# Fitting an antibody to a Saccharomonospora zinc-finger protein

The target is a zinc-finger domain-containing protein from Saccharomonospora, or possibly one domain of it: MQRYLWQQAEGRRHAYDTARNPSPRAGESFTALCGQTVAPAPEDMIAGLWLAPTCHACEFQLAARVGWSRSELHRLRISQEGSTA

The starting binder is an antibody Fv, made of heavy and light variable domains: VH: QVQLQESGPGLVKPSETLSLTCTVSGGYVLRFSYAWGWIRQPPGKGLEWIGSIYPIGSTNYNPSLKSRVTISVDTSKNQFSLKMNSMTAADTAVYYCARGPLHPSRETGLYQSQVLQYWGQGTLVTVSS VL: QSALTQPPSVSGAPGQRVAISCTGSSANIGDGNFVHWYQQLPRTAPKLLIYGNSNRPSGVPDRFSGSQSGTSASLVITGLQPEDEADYFCQSYDNSSNTVVFGTGTKVTVL

Structure prediction before any mutation:
Amino acid sequence: MQRYLWQQAEGRRHAYDTARNPSPRAGESFTALCGQTVAPAPEDMIAGLWLAPTCHACEFQLAARVGWSRSELHRLRISQEGSTA
Amino acid sequence: QVQLQESGPGLVKPSETLSLTCTVSGGYVLRFSYAWGWIRQPPGKGLEWIGSIYPIGSTNYNPSLKSRVTISVDTSKNQFSLKMNSMTAADTAVYYCARGPLHPSRETGLYQSQVLQYWGQGTLVTVSS
Amino acid sequence: QSALTQPPSVSGAPGQRVAISCTGSSANIGDGNFVHWYQQLPRTAPKLLIYGNSNRPSGVPDRFSGSQSGTSASLVITGLQPEDEADYFCQSYDNSSNTVVFGTGTKVTVL
């Protein structure tokens, strides 16, 4: 099992630590790497339907935890994308 | 917004190696939640997936092309690349780069939904002597 | 070796309904893998039209719909418009070859 996985919830794709929550389920809150507590809706459990923007804070935290260089983290920070109305 | 642009030679001689790059703008090429792919289309014909590269650098290639294809990432230039050896006339095609969201799988982590959301414009590569 | 089979062409008059089949096997569509559809206007890159069997991205008109059953999928265009004249490709994942597979392509002609 991978240590960090993604889950779509509340309009974003969030990363989480499987050691803390091994399997988020619909309607169950989990704490994302960004620190937010979010809950997937039933439609968020259909993995092939994930076109929601990536939570940038989650991605940054994941990159930091897996040891990206300072320069890579800087580039990730300044290249933020995926805003939705 | 994120944009993808292919670049490379329009003409390659038989038996030589094709090298193409896809330049990413409005975003970063190292993204954990996305995969990057190369697709080609011979003139007037259908789409053929060449391969994809995933966040930790793992790759998945079309078995019919695998022995002569390499996909790689250059983070300093915000690019990913296709290298294809031993080109023949049958490899003449428009080559596209693309990005799609990574689909998690509890067992493999990944690859079951490889929807291709953003595409480059495409670049024609002709293999001719 | 595994392509998804589509009719080479379909046609209809403006306002009519056309359907495009996408036939796979037990190793791809029949193994529960999603089907995606792309529209390719002349001399342009493909554009995502339907994803996850039946979902429309923002900006795709509701006259486009998709469905999946068994080893096959279908794209339906209702209220056919002249601008719908294009090539359409389905796409899935083949578990036996670990390959992204596209359909053979269908040219839609508006009469």

The site combines strand residues such as Trp6 and Arg13, a largely hydrophobic stretch from Ile46 to Thr54, and a mostly helical region where Leu62, Ala63 and Trp68 lie among the charged Glu59, Glu72 and Arg75.

Antibody residues carry H: or L: for the heavy or light chain, and target residues have no prefix. Numbering runs sequentially along each chain and follows no antibody scheme. Every structure here is a model, and every statement about binding is a prediction drawn from it rather than a measurement. Each design is made from the template, meaning the best design so far.

## The heavy-chain loops

What happens with H:G27A in CDR-H1 and H:L110N in CDR-H3? Predicted binding is about the same. One change adds a methyl group and the other makes a hydrophobic position polar, but neither the start nor this design settles into a reliable pose, so there are no contacts to compare. The start remains the template.

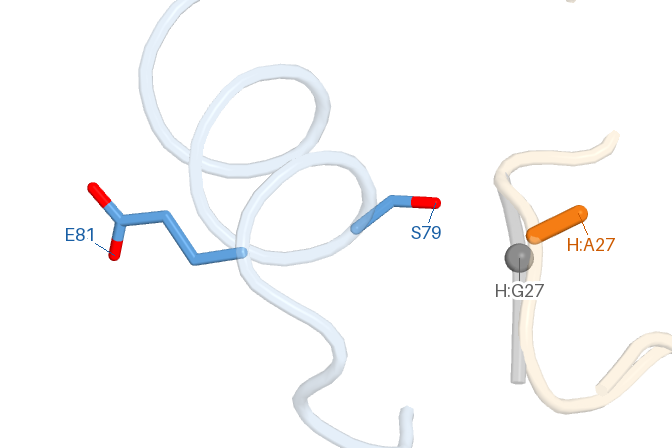
H:G27A is shown with Ser79 and Glu81, with the old side chain in gray, the new one in orange and target residues in blue. The close-ups each come from a single predicted structure, whose polar contacts are dashed; the discussion ignores those that don't recur across predictions.

How do H:H103W, H:T108S and H:V115L fare together in CDR-H3? Again predicted binding hardly moves, and the template stays. Even with a larger aromatic ring at H:103, the antibody's placement remains uncertain.

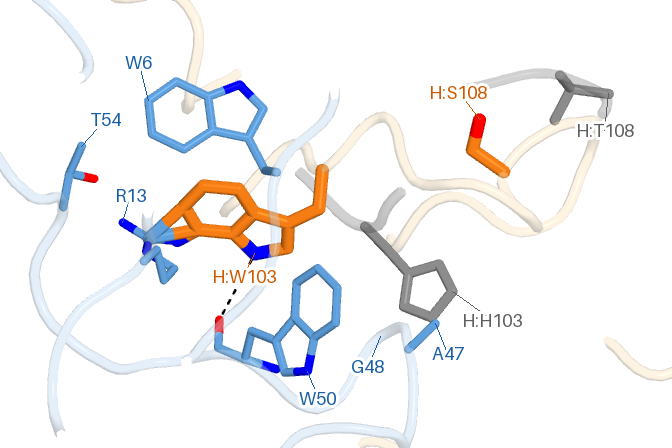
H:H103W and H:T108S appear with target residues including Trp6, Arg13 and Trp50.

What about H:Y28L and H:Y34H in CDR-H1, with L:Y51F in the light framework? Predicted binding is weaker, so the changes are dropped. Three tyrosines go at once, and without a dependable pose before or after, contacts cannot say which loss matters.

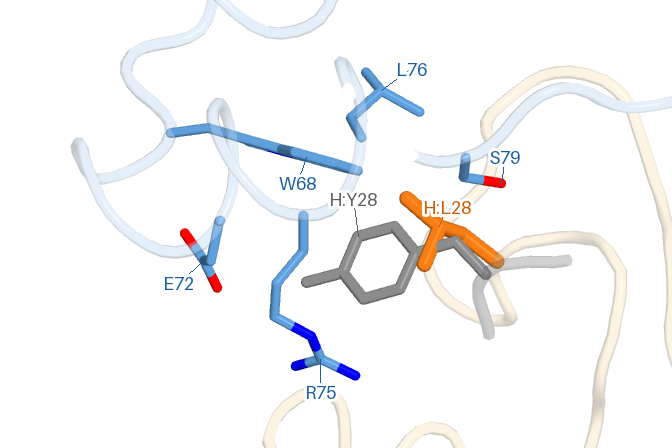
H:Y28L is drawn with target residues including Trp68, Arg75 and Leu76.

What comes of pairing H:L30R in CDR-H1 with H:H103F in CDR-H3? Predicted binding is stronger, and this design becomes the template. A well-defined pose appears where there was none. H:Arg30 lies against Trp68 and forms a salt bridge with Glu72, while H:Phe103 rests on Ala47, Gly48 and Trp50.

Both fits make chemical sense. Arginine offers a long side chain to the tryptophan and a positive charge to the glutamate, and phenylalanine covers a nonpolar patch. The changes arrive together, so neither can claim the gain alone.

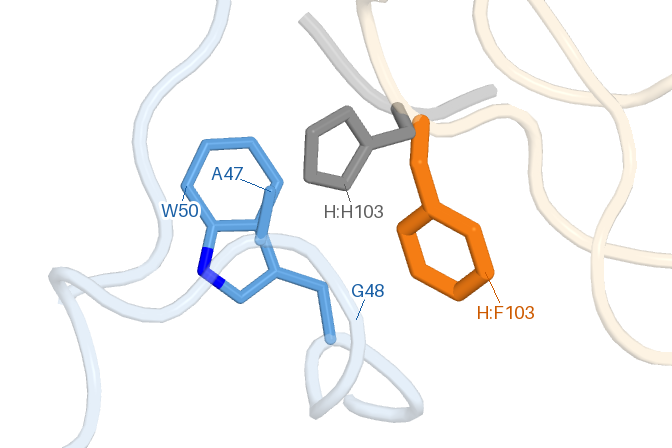
H:H103F is shown with Ala47, Gly48 and Trp50.

## Around Trp68, Glu59 and Arg13

What do H:Y28L and H:R31P do to CDR-H1? They make predicted binding weaker, and the pose becomes uncertain. In the template, which stays, H:Tyr28 lies across Trp68, Arg75 and Leu76, and H:Arg31 forms salt bridges with Glu59 and Glu81. Leucine may cover that surface less well than a broad ring, and proline may distort the loop's backbone.

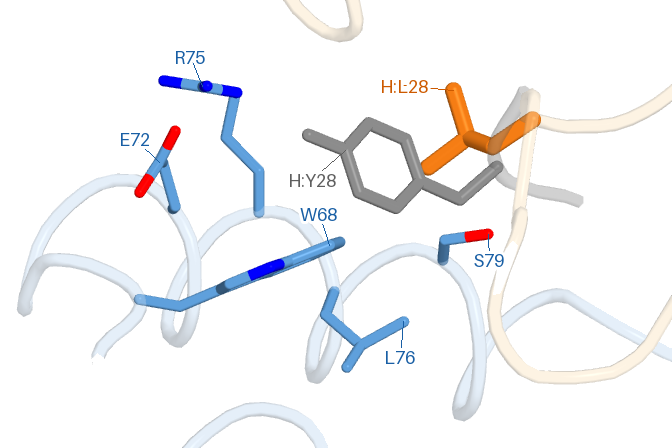
H:Y28L appears with Trp68, Glu72, Arg75, Leu76 and Ser79.

How does the template respond to H:Y34S and H:F103E? Predicted binding is weaker, with no clear pose, and neither change is kept. H:Tyr34 leans on Arg13 and hydrogen-bonds to it and to Thr54, a reach serine probably cannot match. Glutamate, meanwhile, brings a charge to the nonpolar patch that H:Phe103 covers. Either could be costly.

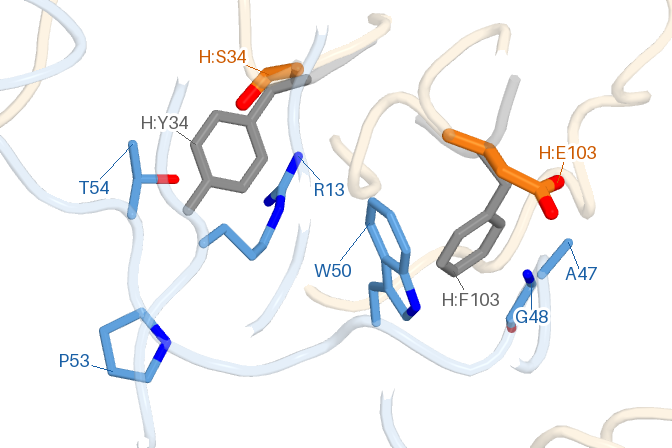
H:F103E and H:Y34S are shown with target residues including Arg13, Trp50 and Thr54.

What if H:F32W in CDR-H1 joins H:R99K and H:Y111N in CDR-H3? The result is weaker predicted binding and an unresolved placement, so the template holds. H:Phe32 sits in a pocket formed by Trp6, Glu59, Leu62, Ala63 and Trp68, where tryptophan may be too large. However, the design also alters H:Arg99, which pairs with Glu81, and H:Tyr111, which has no lasting target contact but could shape its loop.

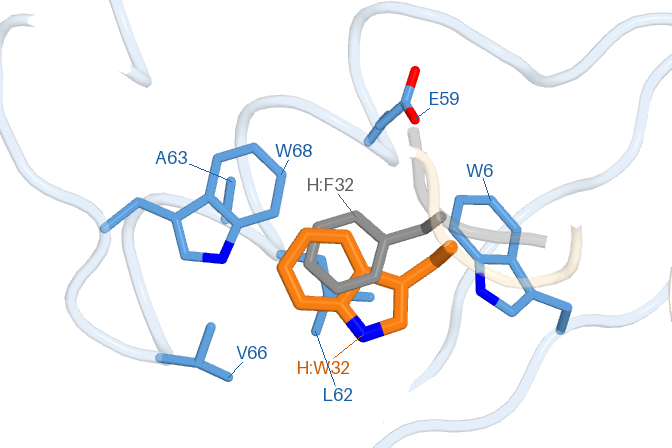
H:F32W is drawn with Trp6, Glu59, Leu62, Ala63, Val66 and Trp68.

Where do H:Y34W and the CDR-L2 change L:N55D lead? To weaker predicted binding and no trustworthy pose, so both are discarded. Tryptophan is bulkier than H:Tyr34 and lacks its hydroxyl, which may upset the hydrogen bonds to Arg13 and Thr54. L:Asn55 only grazes Leu49, and that hydrophobic neighbor offers nothing to a new negative charge.

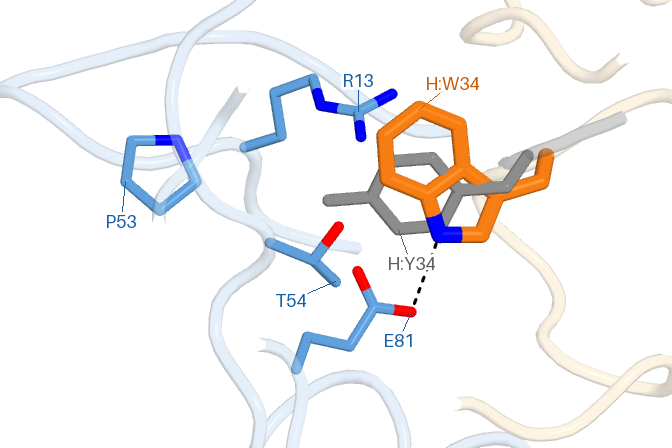
H:Y34W appears with Arg13, Pro53, Thr54 and Glu81.

What is the effect of H:R30Y with L:F34W in CDR-L1? Predicted binding comes out weaker, the pose is no longer defined, and the template stays. Tyrosine might still lie against Trp68, but it cannot replace the salt bridge from H:Arg30 to Glu72. L:Phe34 fits against Ile46, Gly48 and Leu49, which a larger ring could crowd.

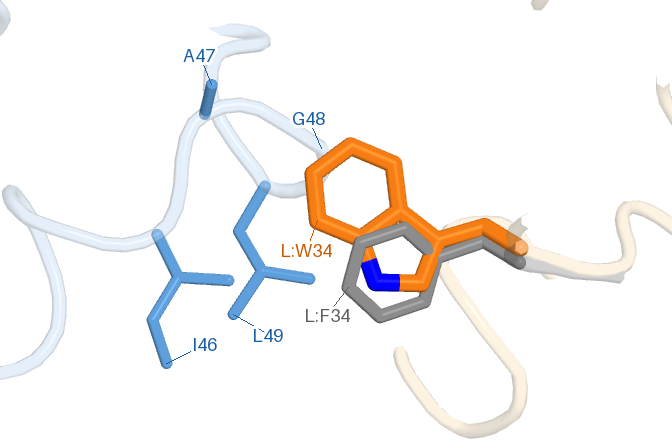
L:F34W, laid onto the template's pose, is shown with Ile46, Ala47, Gly48 and Leu49.

And H:G26D with H:R30W, both in CDR-H1? This design also has weaker predicted binding, lacks a reliable pose and is set aside. A rigid, neutral ring replaces the arginine that meets Trp68 and Glu72. H:Gly26 just brushes Ser79 and Glu81, so an aspartate there might be repelled by the glutamate or restrict the loop.

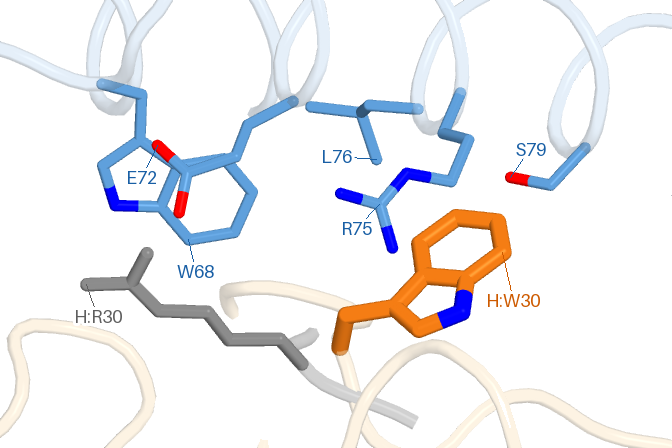
H:R30W is drawn with target residues including Trp68, Glu72 and Arg75.

## The Trp50 patch and the Leu62 pocket

What happens when H:R30L is combined with H:P101K and H:F103K in CDR-H3? Predicted binding is about the same, so the template is retained. H:Leu30 still touches Trp68 but has no salt bridge, and H:Lys103 keeps only Trp50 of the phenylalanine's partners. Where H:Pro101 rested on Leu51, H:Lys101 lies along Arg13 and Trp50 and makes hydrogen bonds with Trp50 and Ala52, although its charge comes close to the like charge of Arg13.

The pose also shifts. H:Val115 and L:Phe34 pick up Trp50 and H:Gln117 picks up Leu51, while H:Arg31 loses its salt bridge to Glu81 and H:Ser33 loses contacts with Trp6 and Arg13. Gains and losses seem to cancel, suggesting that the Glu72 salt bridge can be compensated for.

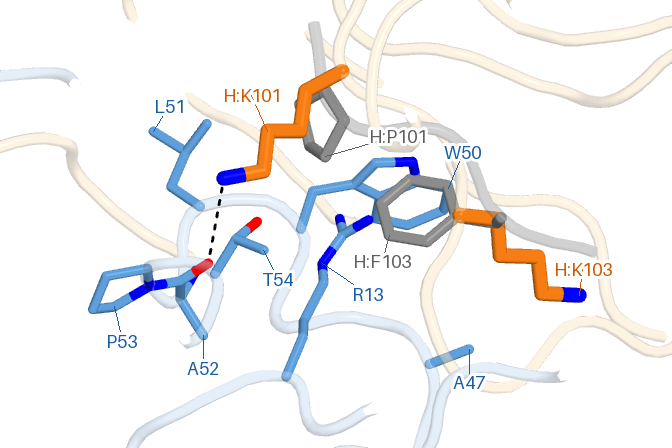
H:P101K and H:F103K appear with target residues including Arg13, Trp50, Leu51 and Ala52.

How about H:F32L with the CDR-H3 change H:Q114S? Predicted binding is stronger, and both changes enter the template. H:Leu32 keeps the ring's contacts with Glu59, Leu62, Ala63 and Trp68, and trades packing against Trp6 for a backbone hydrogen bond to it. H:Tyr28 now reaches Ser79 and H:Tyr111 reaches Gln2, while H:Ser33 settles against Thr54 but loses a hydrogen bond to Arg13.

The smaller leucine may let the loop seat more closely. H:114 has no steady contact in either form, though an indirect contribution remains possible.

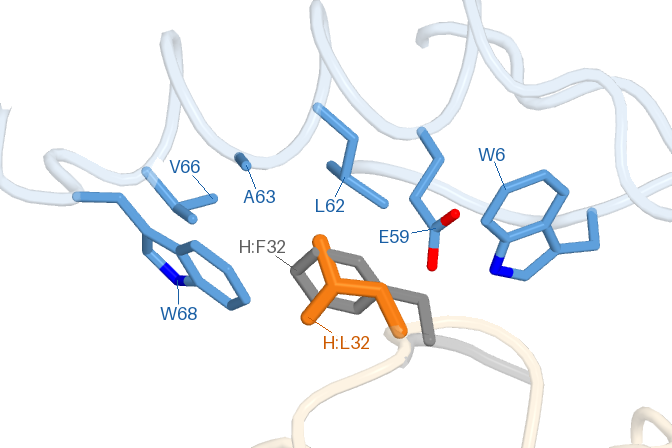
H:F32L is shown with Trp6, Glu59, Leu62, Ala63, Val66 and Trp68.

What follows from H:I56E in CDR-H2, together with H:F103Y and L:N55R? The three give stronger predicted binding and are carried forward. The contacts do little to explain why. H:Tyr103 keeps Ala47 and Trp50 but loses Gly48, L:Arg55 lies against Leu49 as the asparagine does in the preceding template, and H:56 has no stable partner before or after.

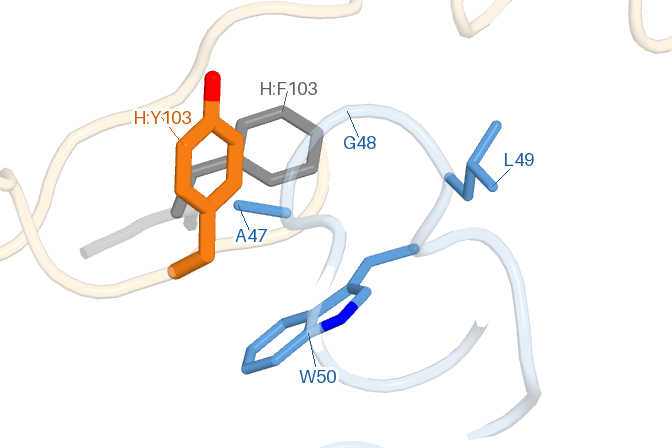
H:F103Y is drawn with Ala47, Gly48, Leu49 and Trp50.

What difference do H:L32I and the CDR-H3 change H:Q117R make? Predicted binding is weaker, and the template stands. Isoleucine touches the same pocket residues as leucine, but the backbone hydrogen bond to Trp6 disappears, and H:Arg31 and H:Ser33 each lose a contact with Thr54. Branching next to the backbone may nudge the loop out of place. H:117 could also contribute, as it swaps a faint contact with Leu51 for one with Ala85.

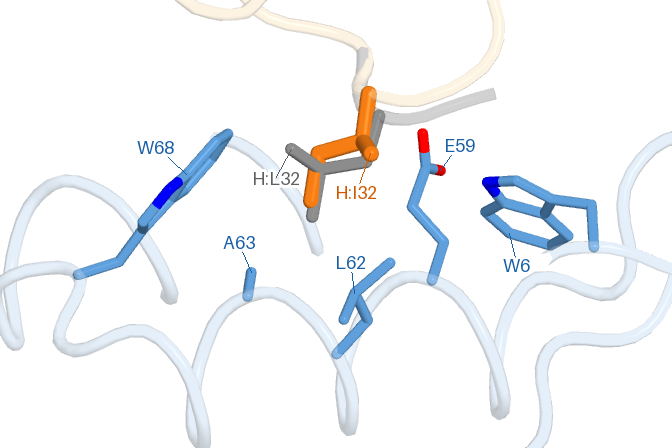
H:L32I appears with Trp6, Glu59, Leu62, Ala63 and Trp68.

## The loops beside Trp6 and Arg13

How does CDR-H3 take H:L102V and H:S113V? Predicted binding is stronger, making this the new template. Neither valine does much directly: H:Val102 skims Arg13 and Trp50 as leucine did, now with Trp6 as well, and H:113 still makes no steady contact. Elsewhere, H:Val115 gains packing against Leu51 and L:Phe34 against Leu49, so the benefit may come from a subtly reshaped loop.

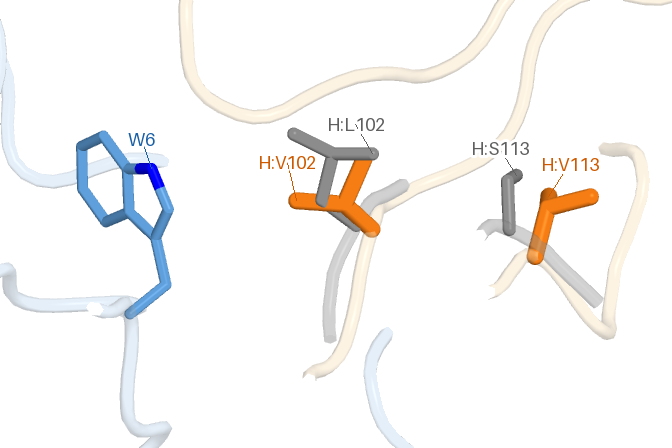
H:L102V and H:S113V are shown with Trp6.

What do H:G27N, H:S33L and H:Y103I add up to? Predicted binding is essentially unchanged, and they are not kept. H:Asn27 hydrogen-bonds to the backbone of Gln80, where glycine only brushed its neighbors. H:Gln1 and H:Gly26 also bond to Gln80, and H:Tyr28 bonds to Glu72 while losing Ser79.

Against that, H:Leu33 gives up serine's contacts with Thr54 to lean on Arg13, and H:Ile103 exchanges Trp50 for Gly48. The hydrogen bonds from H:Arg31 to Thr54 and from H:Leu32 to Trp6 also go. New bonds at the edge appear to offset losses nearer the center.

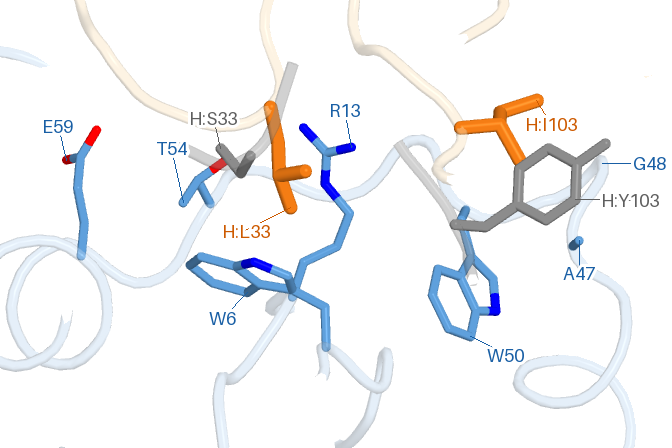
H:S33L and H:Y103I are drawn with target residues including Trp6, Arg13, Trp50 and Thr54.

What happens with H:R31S and H:S33G in CDR-H1, plus L:V100F in CDR-L3? Predicted binding is stronger, and all three are kept. H:Ser31 makes a hydrogen bond to Glu59 in place of arginine's salt bridges and its bond to Thr54. H:Gly33 sheds serine's contacts with Trp6 and Thr54 but holds the backbone hydrogen bond to Arg13. L:100 has no steady target contact either way.

Around them, H:Tyr34 gains packing against Thr54, H:Val102 forms a backbone hydrogen bond to Arg13, and H:Tyr103 reaches Gly48. H:Tyr28 leaves Ser79, H:Leu32 stops packing against Glu59, and H:Arg99 loses its salt bridge to Glu81. Smaller side chains may let both loops fit better, though the three changes cannot be separated.

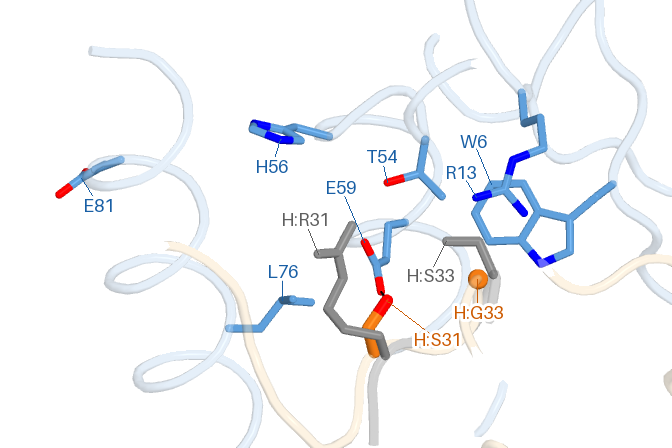
H:S33G and H:R31S appear with target residues including Arg13, Thr54, Glu59 and Glu81.

## The whole interface

That last design is the best overall, with far stronger predicted binding than the start. It carries H:L30R, H:R31S, H:F32L, H:S33G, H:I56E, H:L102V, H:H103Y, H:S113V, H:Q114S, L:N55R and L:V100F.

Its sequence is: VH: QVQLQESGPGLVKPSETLSLTCTVSGGYVRSLGYAWGWIRQPPGKGLEWIGSIYPEGSTNYNPSLKSRVTISVDTSKNQFSLKMNSMTAADTAVYYCARGPVYPSRETGLYQVSVLQYWGQGTLVTVSS VL: QSALTQPPSVSGAPGQRVAISCTGSSANIGDGNFVHWYQQLPRTAPKLLIYGNSRRPSGVPDRFSGSQSGTSASLVITGLQPEDEADYFCQSYDNSSNTFVFGTGTKVTVL

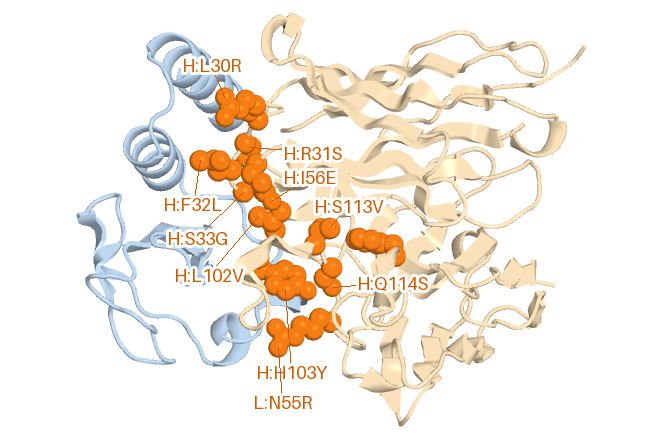
The final complex shows the target in pale blue, the binder in pale orange and the side chains that differ from the start as orange spheres.

## What this target wants from a binder

The predictions favor a CDR-H1 that fits closely from Trp68 across to Arg13. H:Tyr28 and H:Arg30 cover Trp68, with the arginine also pairing with Glu72. Leucine suits the pocket at H:32, and tyrosine at H:34 supplies both a ring and a hydrogen bond for Arg13. Small residues at H:31 and H:33 suit a segment whose backbone bonds to Trp6, Arg13 and Glu59.

On the hydrophobic stretch, they favor phenylalanine or tyrosine at H:103 against Ala47, Gly48 and Trp50, although lysine and isoleucine are tolerated alongside other changes. H:Pro104 adds cover on Trp50, and the polar H:Ser114 and H:Gln117 bond to the backbone of Gly48 and Leu51. From the light chain, L:Phe34, L:Leu48, L:Tyr51 and L:Arg55 together cover Leu49 and Leu51.

Because every design combines changes, the cautions are inferences. The predictions lean against replacing H:Tyr28 or H:Tyr34, aromatic rings at H:30, proline at H:31, tryptophan or isoleucine at H:32, tryptophan at L:34 and a negative charge at H:103. They favor snug hydrophobic packing and backbone hydrogen bonds over added bulk, even at the cost of the salt bridges to Glu59 and Glu81.